# Reshaping a nanobody against a Campylobacter nuclease

The target was an HP0268 family nuclease from Campylobacter, or possibly one domain of it. The site combined a patch of β-strands with neighbouring loops, one of them near the N-terminus. The binder was a 118-residue nanobody, numbered here sequentially along the chain rather than by an antibody scheme.

Target sequence: MKFKLAKQTLNSKPKEVTIEEVIKILEEKKVIFLDHSNSSEDITKLVEKLNNFKVYVNTVKYGLVEDEFIYEVHIL

Starting nanobody: QVQLVESGGGLVQAGGSLRLSCAASGSDFSRLTMGWYRQAPGKQRDFLAVITSYDFTIYADSVKGRFTISRDNAKNTAYLQMNSLKVEDTAVYYCAATDSASPDIFYWGQGTQVTVSS

Computed backbone of the complex, before any changes:
Amino acid sequence: MKFKLAKQTLNSKPKEVTIEEVIKILEEKKVIFLDHSNSSEDITKLVEKLNNFKVYVNTVKYGLVEDEFIYEVHIL
Amino acid sequence: QVQLVESGGGLVQAGGSLRLSCAASGSDFSRLTMGWYRQAPGKQRDFLAVITSYDFTIYADSVKGRFTISRDNAKNTAYLQMNSLKVEDTAVYYCAATDSASPDIFYWGQGTQVTVSS
Repeated sequence: MKFKLAKQTLNSKPKEVTIEEVIKILEEKKVIFLDHSNSSEDITKLVEKLNNFKVYVNTVKYGLVEDEFIYEVHIL
Repeated sequence: QVQLVESGGGLVQAGGSLRLSCAASGSDFSRLTMGWYRQAPGKQRDFLAVITSYDFTIYADSVKGRFTISRDNAKNTAYLQMNSLKVEDTAVYYCAATDSASPDIFYWGQGTQVTVSS
């Protein structure tokens, strides 16, 4: 299972990472930003894999166009 | 109900710099995602930059390297540092905010004019 990291410019290609890499980033940084192109179903699967943590997911909109958002996922 | 007030606009020579400020009130600023947009006459409002509450930034490709978004949570203020300004940067610049608690509500400032002359 792979996830796409949030882009830092609008026309860049999102970096793909494995779920293991996502979990490692979350354990180290407590927060990760994921691109809008990840499906809501895949975000749900990520949360299910993190069941040993208290997990918060926010949709962070930065525009009015449908795809102008990122997922913010953080653990406690 | 977030209130946003832009300042720092004005007339500047091409190649010059300006810093825009956006003061926010009416909500916990540390929770807000802050953004900058612009609209030239007869054009759609264009995205420029955003900074999340955790300091993640996204830029439009056209301004990356020239513009820098930042925030000061102690002053409830977001900034847009604009360097190497060009005549095509002439527009009304708008501050915007979203609150993760109300993600479908987009708050806008009233705008500040930036005019770049050759």

The nanobody's CDR2 lay against the target's Phe33, Ile70 and the loop around Gln8, while CDR3 met the stretch from Lys61 to Leu64. All structures and effects described here were computed, not measured in experiments. A script chose the substitutions, and each mutant was built from and compared with the incumbent, the best design so far.

## Y54T

Tyr54, in the binder's CDR2, rested against the target's Phe33 and Glu72. With threonine there, predicted binding was reduced. Thr54 hydrogen-bonded to Glu72 but no longer reached Phe33, suggesting that a polar contact was poor compensation for lost nonpolar packing.

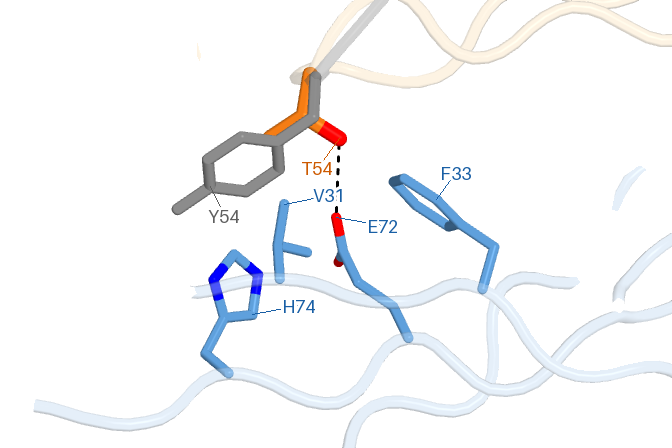
Y54T near the target's Val31, Phe33, Glu72 and His74, with the old side chain in gray, the new one in orange and target residues in blue. Each close-up shows one of several predicted models, with close polar atoms joined by dashes; only those that persist from model to model count as bonds in the text.

## Y59H + F106P

The binder's Tyr59 (CDR2) made backbone hydrogen bonds with the target's Gln8 and Leu10, and its Phe106 (CDR3) lay across Lys61 to Leu64. Together, the substitutions were expected to hurt. His59 kept only the link to Gln8, and Pro106 had no stable contact with the target. Either loss could have been responsible.

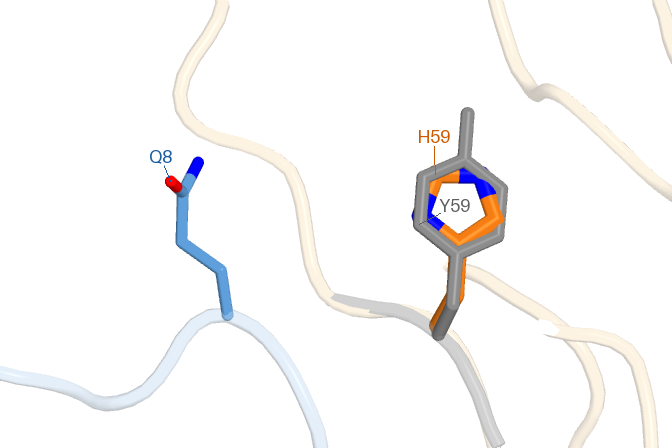
Y59H beside the target's Gln8.

## F106L

Here the binder's Phe106, which spanned the target's Lys61, Tyr62, Gly63 and Leu64, was changed alone. Predicted binding improved, making this mutant the incumbent. Leu106 touched only Leu64, while the binder's Phe56 gained contact with the target's Lys7. A smaller hydrophobic side chain may have let the nanobody settle more comfortably.

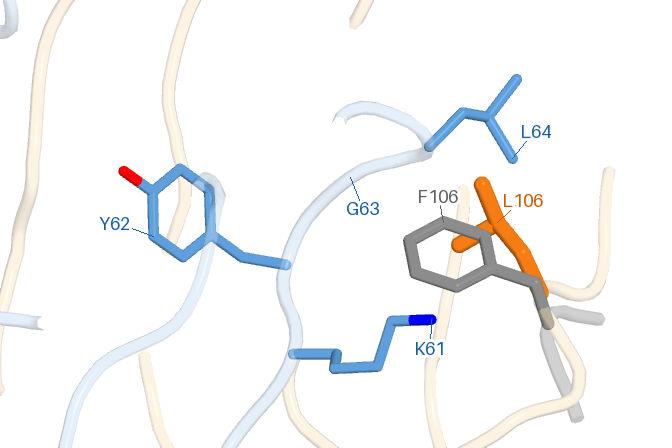
F106L with the target's Lys61, Tyr62, Gly63 and Leu64.

## F56Y + P103I

Phe56 in CDR2 nestled among the target's Ala6, Lys7, Gln8, Phe33 and Ile70, whereas Pro103 in CDR3 only grazed Lys61. This pair sharply reduced predicted binding. Tyr56 hydrogen-bonded to the backbone of Ala6 and Lys7 but gave up packing against Lys7 and Gln8. Ile103 stayed marginal, and the binder's Thr98 lost its bond to the Lys61 backbone. The hydroxyl may have shifted the ring, or removing proline may have loosened CDR3.

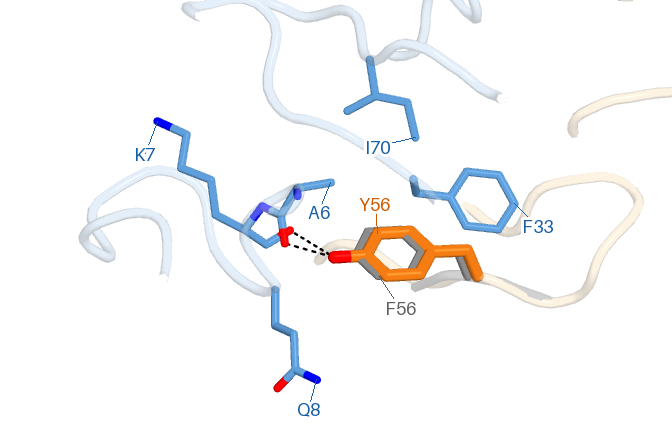
F56Y among the target's Ala6, Lys7, Gln8, Phe33 and Ile70.

## Y54L + T98V

In the incumbent, Tyr54 touched the target's Phe33, Glu72 and His74, and Thr98 in CDR3 leaned on Lys61 and hydrogen-bonded to its backbone. The combination was expected to help, and both substitutions were carried forward.

Leu54 kept Phe33 and Glu72. Val98 gave up the hydrogen bond but touched both Lys61 and Tyr62, and the binder's Pro103 gained a backbone hydrogen bond to Lys61. Better nonpolar fit is a plausible reason, though neither substitution can be credited separately.

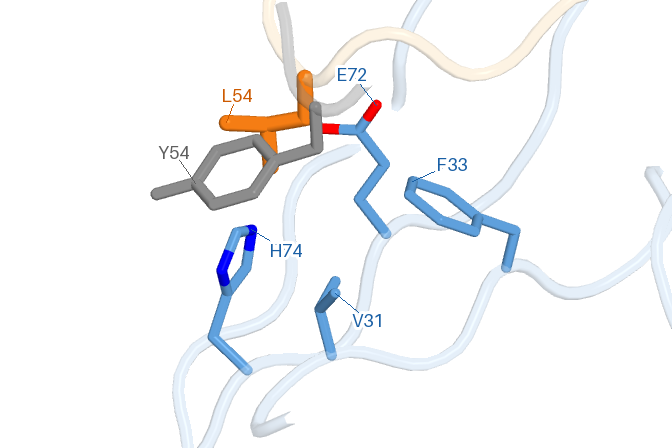
Y54L near the target's Val31, Phe33, Glu72 and His74.

## I58Y

Ile58 in CDR2 now sat against the target's Thr9, Leu10 and Tyr62. Tyrosine caused a large drop in predicted binding, and the mutant could not be placed reliably on the target. Its contacts were therefore unknown, but the ring may have been too bulky for this space.

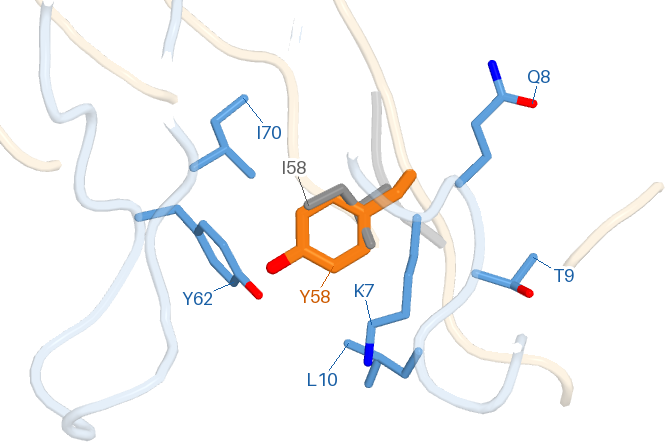
I58Y laid onto the earlier design's pose, with the target's Lys7 to Leu10, Tyr62 and Ile70.

## T52P + I58H

Thr52 in CDR2 touched the target's Val60 and hydrogen-bonded to Glu72, while Ile58 met Thr9, Leu10 and Tyr62. Replacing both was expected to hurt badly. Again, no trustworthy binding arrangement emerged. Proline could have distorted CDR2, or histidine could have been a poor match for isoleucine's nonpolar niche.

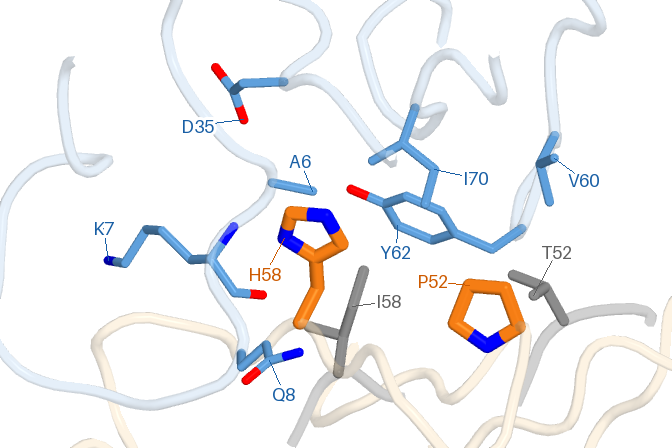
T52P + I58H with the target's Ala6, Lys7, Gln8, Asp35, Val60, Tyr62 and Ile70.

## F56M + Y59F

The binder's Phe56 bridged the target's Ala6 to Gln8, Phe33 and Ile70, and Tyr59 paired with the backbone of Gln8 and Leu10. Predicted binding fell steeply. Phe59 preserved the pairing and the binder's Lys64 gained a hydrogen bond to Gln8, but Met56 lost Lys7 and Gln8. That points tentatively to the missing ring at 56, although the substitutions were not separated.

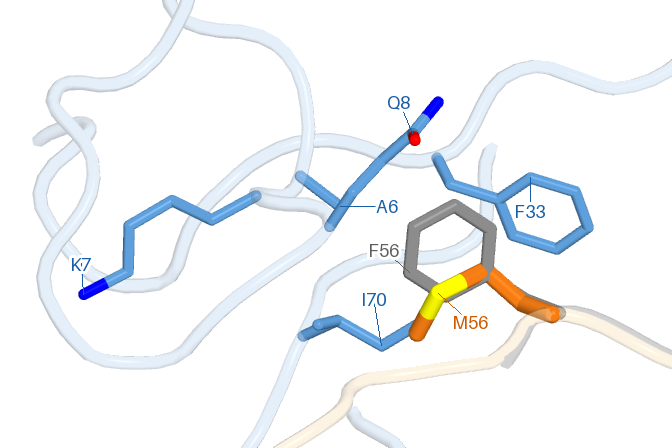
F56M among the target's Ala6, Lys7, Gln8, Phe33 and Ile70.

## Y59N + D104T

Alongside Tyr59, the backbone partner of the target's Gln8 and Leu10, this mutant changed Asp104 in CDR3, which formed a salt bridge with Lys61. The result was reduced predicted binding. Asn59 kept the backbone bonds, but Thr104 merely brushed the target's Leu64, and Pro103 lost its bond to Lys61. A weaker hold on that lysine seems the likelier cause.

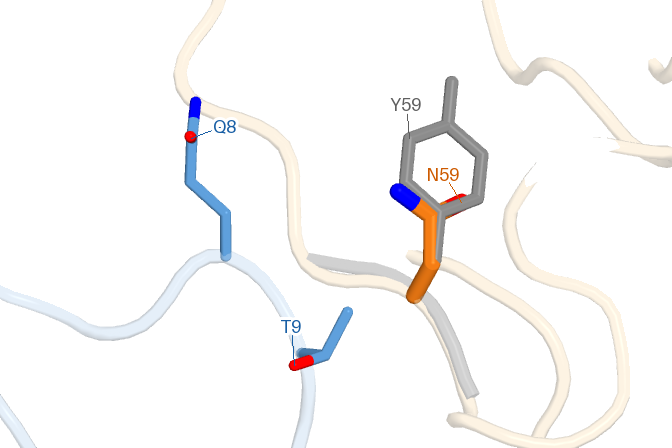
Y59N beside the target's Gln8 and Thr9.

## I58S

The binder's Ile58, lodged against the target's Thr9, Leu10 and Tyr62, became serine. Predicted binding was greatly reduced. Ser58 found a hydrogen bond to the Lys7 backbone, but the original packing vanished and the binder's Phe56 lost Lys7 and Gln8. Isoleucine probably both filled a space and supported its neighbour.

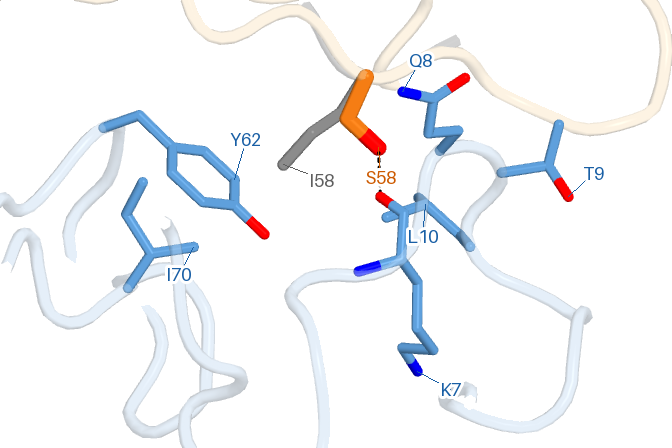
I58S with the target's Lys7 to Leu10, Tyr62 and Ile70.

## T52R

Arginine replaced the binder's Thr52, which touched the target's Val60 and hydrogen-bonded to Glu72. The substitution was expected to hurt considerably.

Arg52 contacted Phe33 and Val60 and formed a salt bridge with Glu72. The binder's Asp55 also reached Phe33 and formed a salt bridge with the target's Lys29. However, Leu54 lost Phe33 and Glu72, and Phe56 lost Lys7. The new charge pairs apparently came at the cost of more valuable CDR2 packing.

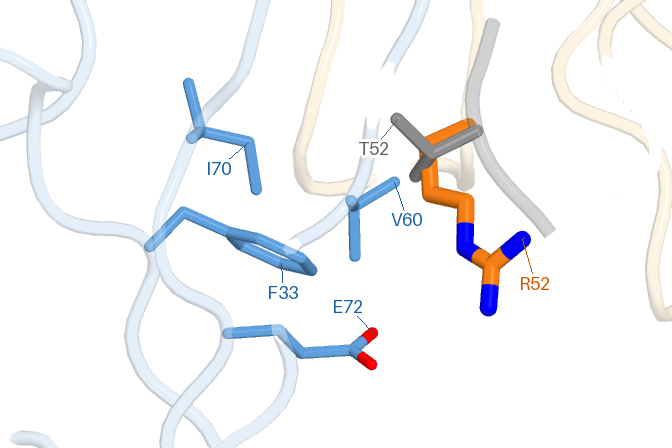
T52R with the target's Phe33, Val60, Ile70 and Glu72.

## P103E

The backbone of the binder's Pro103 hydrogen-bonded to the target's Lys61. Glutamate brought a large reduction in predicted binding. Despite the nearby positive charge, Glu103 made no lasting target contact, although Asp104 gained packing against Lys61. Proline's rigidity may have held CDR3 in a useful shape.

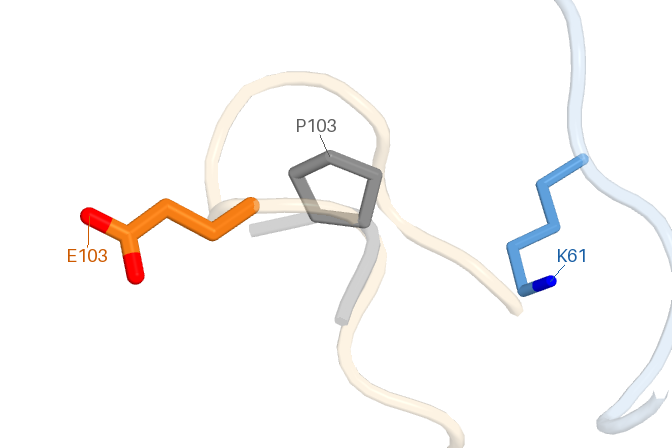
P103E near the target's Lys61.

## V98M

Val98 in CDR3 fitted against the target's Lys61 and Tyr62. Lengthening it to methionine reduced predicted binding. Met98 kept both contacts and added Gly63, so the contacts alone did not explain the decline.

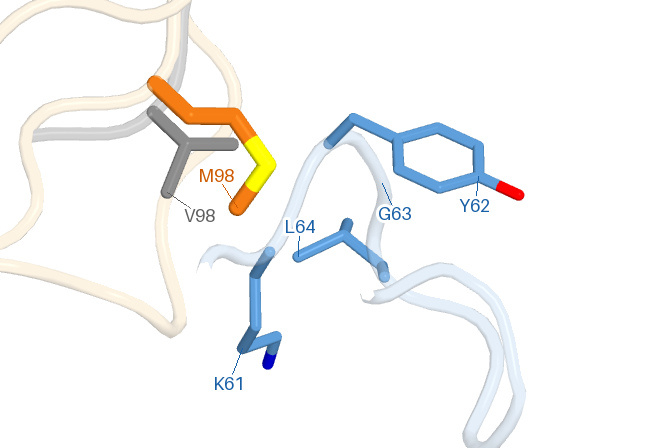
V98M with the target's Lys61 to Leu64.

## L106F

This mutant restored the original phenylalanine in place of Leu106, which touched the target's Leu64. Predicted binding dropped markedly. The ring again spanned Lys61 to Leu64, but the binder's Val98 lost Tyr62 and Pro103 lost its bond to Lys61. Phenylalanine seemed to win its contacts at the expense of the rest of CDR3.

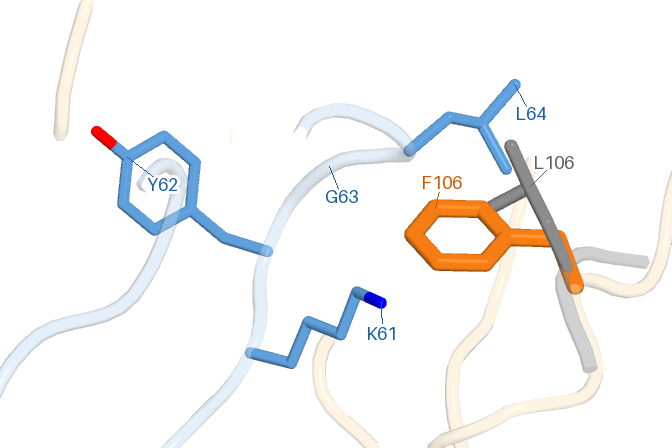
L106F with the target's Lys61 to Leu64.

## V98L

Leucine took the place of the binder's Val98, next to the target's Lys61 and Tyr62. It was expected to hurt binding. Like methionine, it extended to Gly63, and the framework residue Asp61 lost its hydrogen bond to the backbone of the target's Asn11. Longer side chains here may have nudged the nanobody out of position.

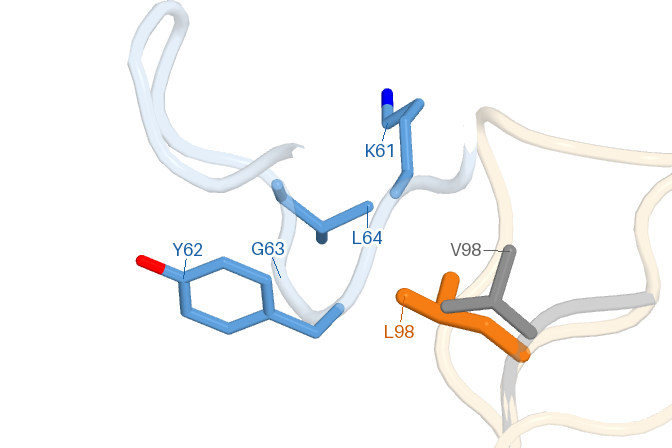
V98L with the target's Lys61 to Leu64.

## T52F

The binder's Thr52, with its contact to the target's Val60 and hydrogen bond to Glu72, became phenylalanine. Predicted binding improved, and the substitution was kept. Phe52 gave up the hydrogen bond and settled against Val60, Tyr62 and Ile70, while Phe56 ceded its own Ile70 contact. The ring probably covered a hydrophobic patch that threonine had left underused.

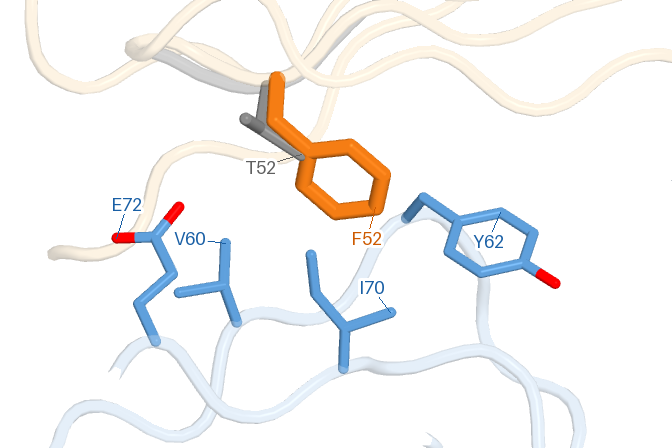
T52F with the target's Val60, Tyr62, Ile70 and Glu72.

## The final design

The best design overall carried T52F + Y54L + T98V + F106L. Its predicted binding was greatly improved over the start, and its interface was modelled with confidence.

Final nanobody: QVQLVESGGGLVQAGGSLRLSCAASGSDFSRLTMGWYRQAPGKQRDFLAVIFSLDFTIYADSVKGRFTISRDNAKNTAYLQMNSLKVEDTAVYYCAAVDSASPDILYWGQGTQVTVSS

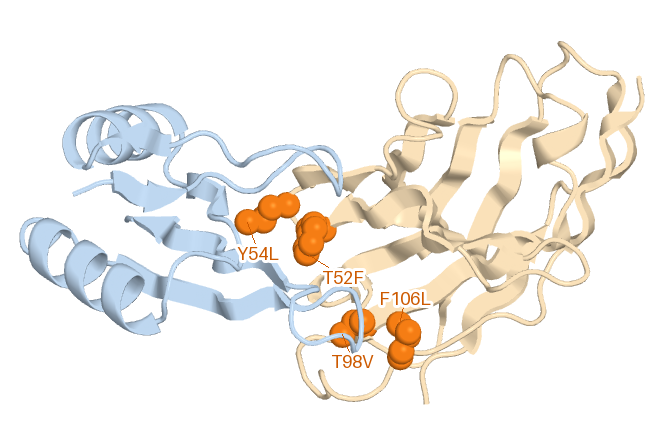
The final complex, with the target in pale blue, the binder in pale orange and side chains that differ from the start as orange spheres.

## What this target wants from a binder

The predictions favored a hydrophobic CDR2: phenylalanine at 52 over the target's Val60, Tyr62 and Ile70, leucine at 54 against Phe33, and isoleucine at 58 against Thr9, Leu10 and Tyr62. They also supported keeping Phe56 beside Ala6 to Gln8 and Tyr59 for backbone pairing, though these were only changed in combination. The binder's Thr33, Phe47 and Val50 further surrounded Tyr62, and its Asp61 and Lys64 met the target's Asn11 and Thr9, all without being tested.

In CDR3, the predictions favored compact valine at 98, leucine at 106 against Leu64, and proline at 103. An acidic residue at 104 also appeared useful for holding the target's Lys61.

They argued against trading nonpolar packing for hydrogen bonds or salt bridges at 52, 54 and 58, against rings at 58, and against extra bulk at 98 and 106. A side chain that touched more of the target was often predicted to do worse, especially when its neighbours lost their contacts.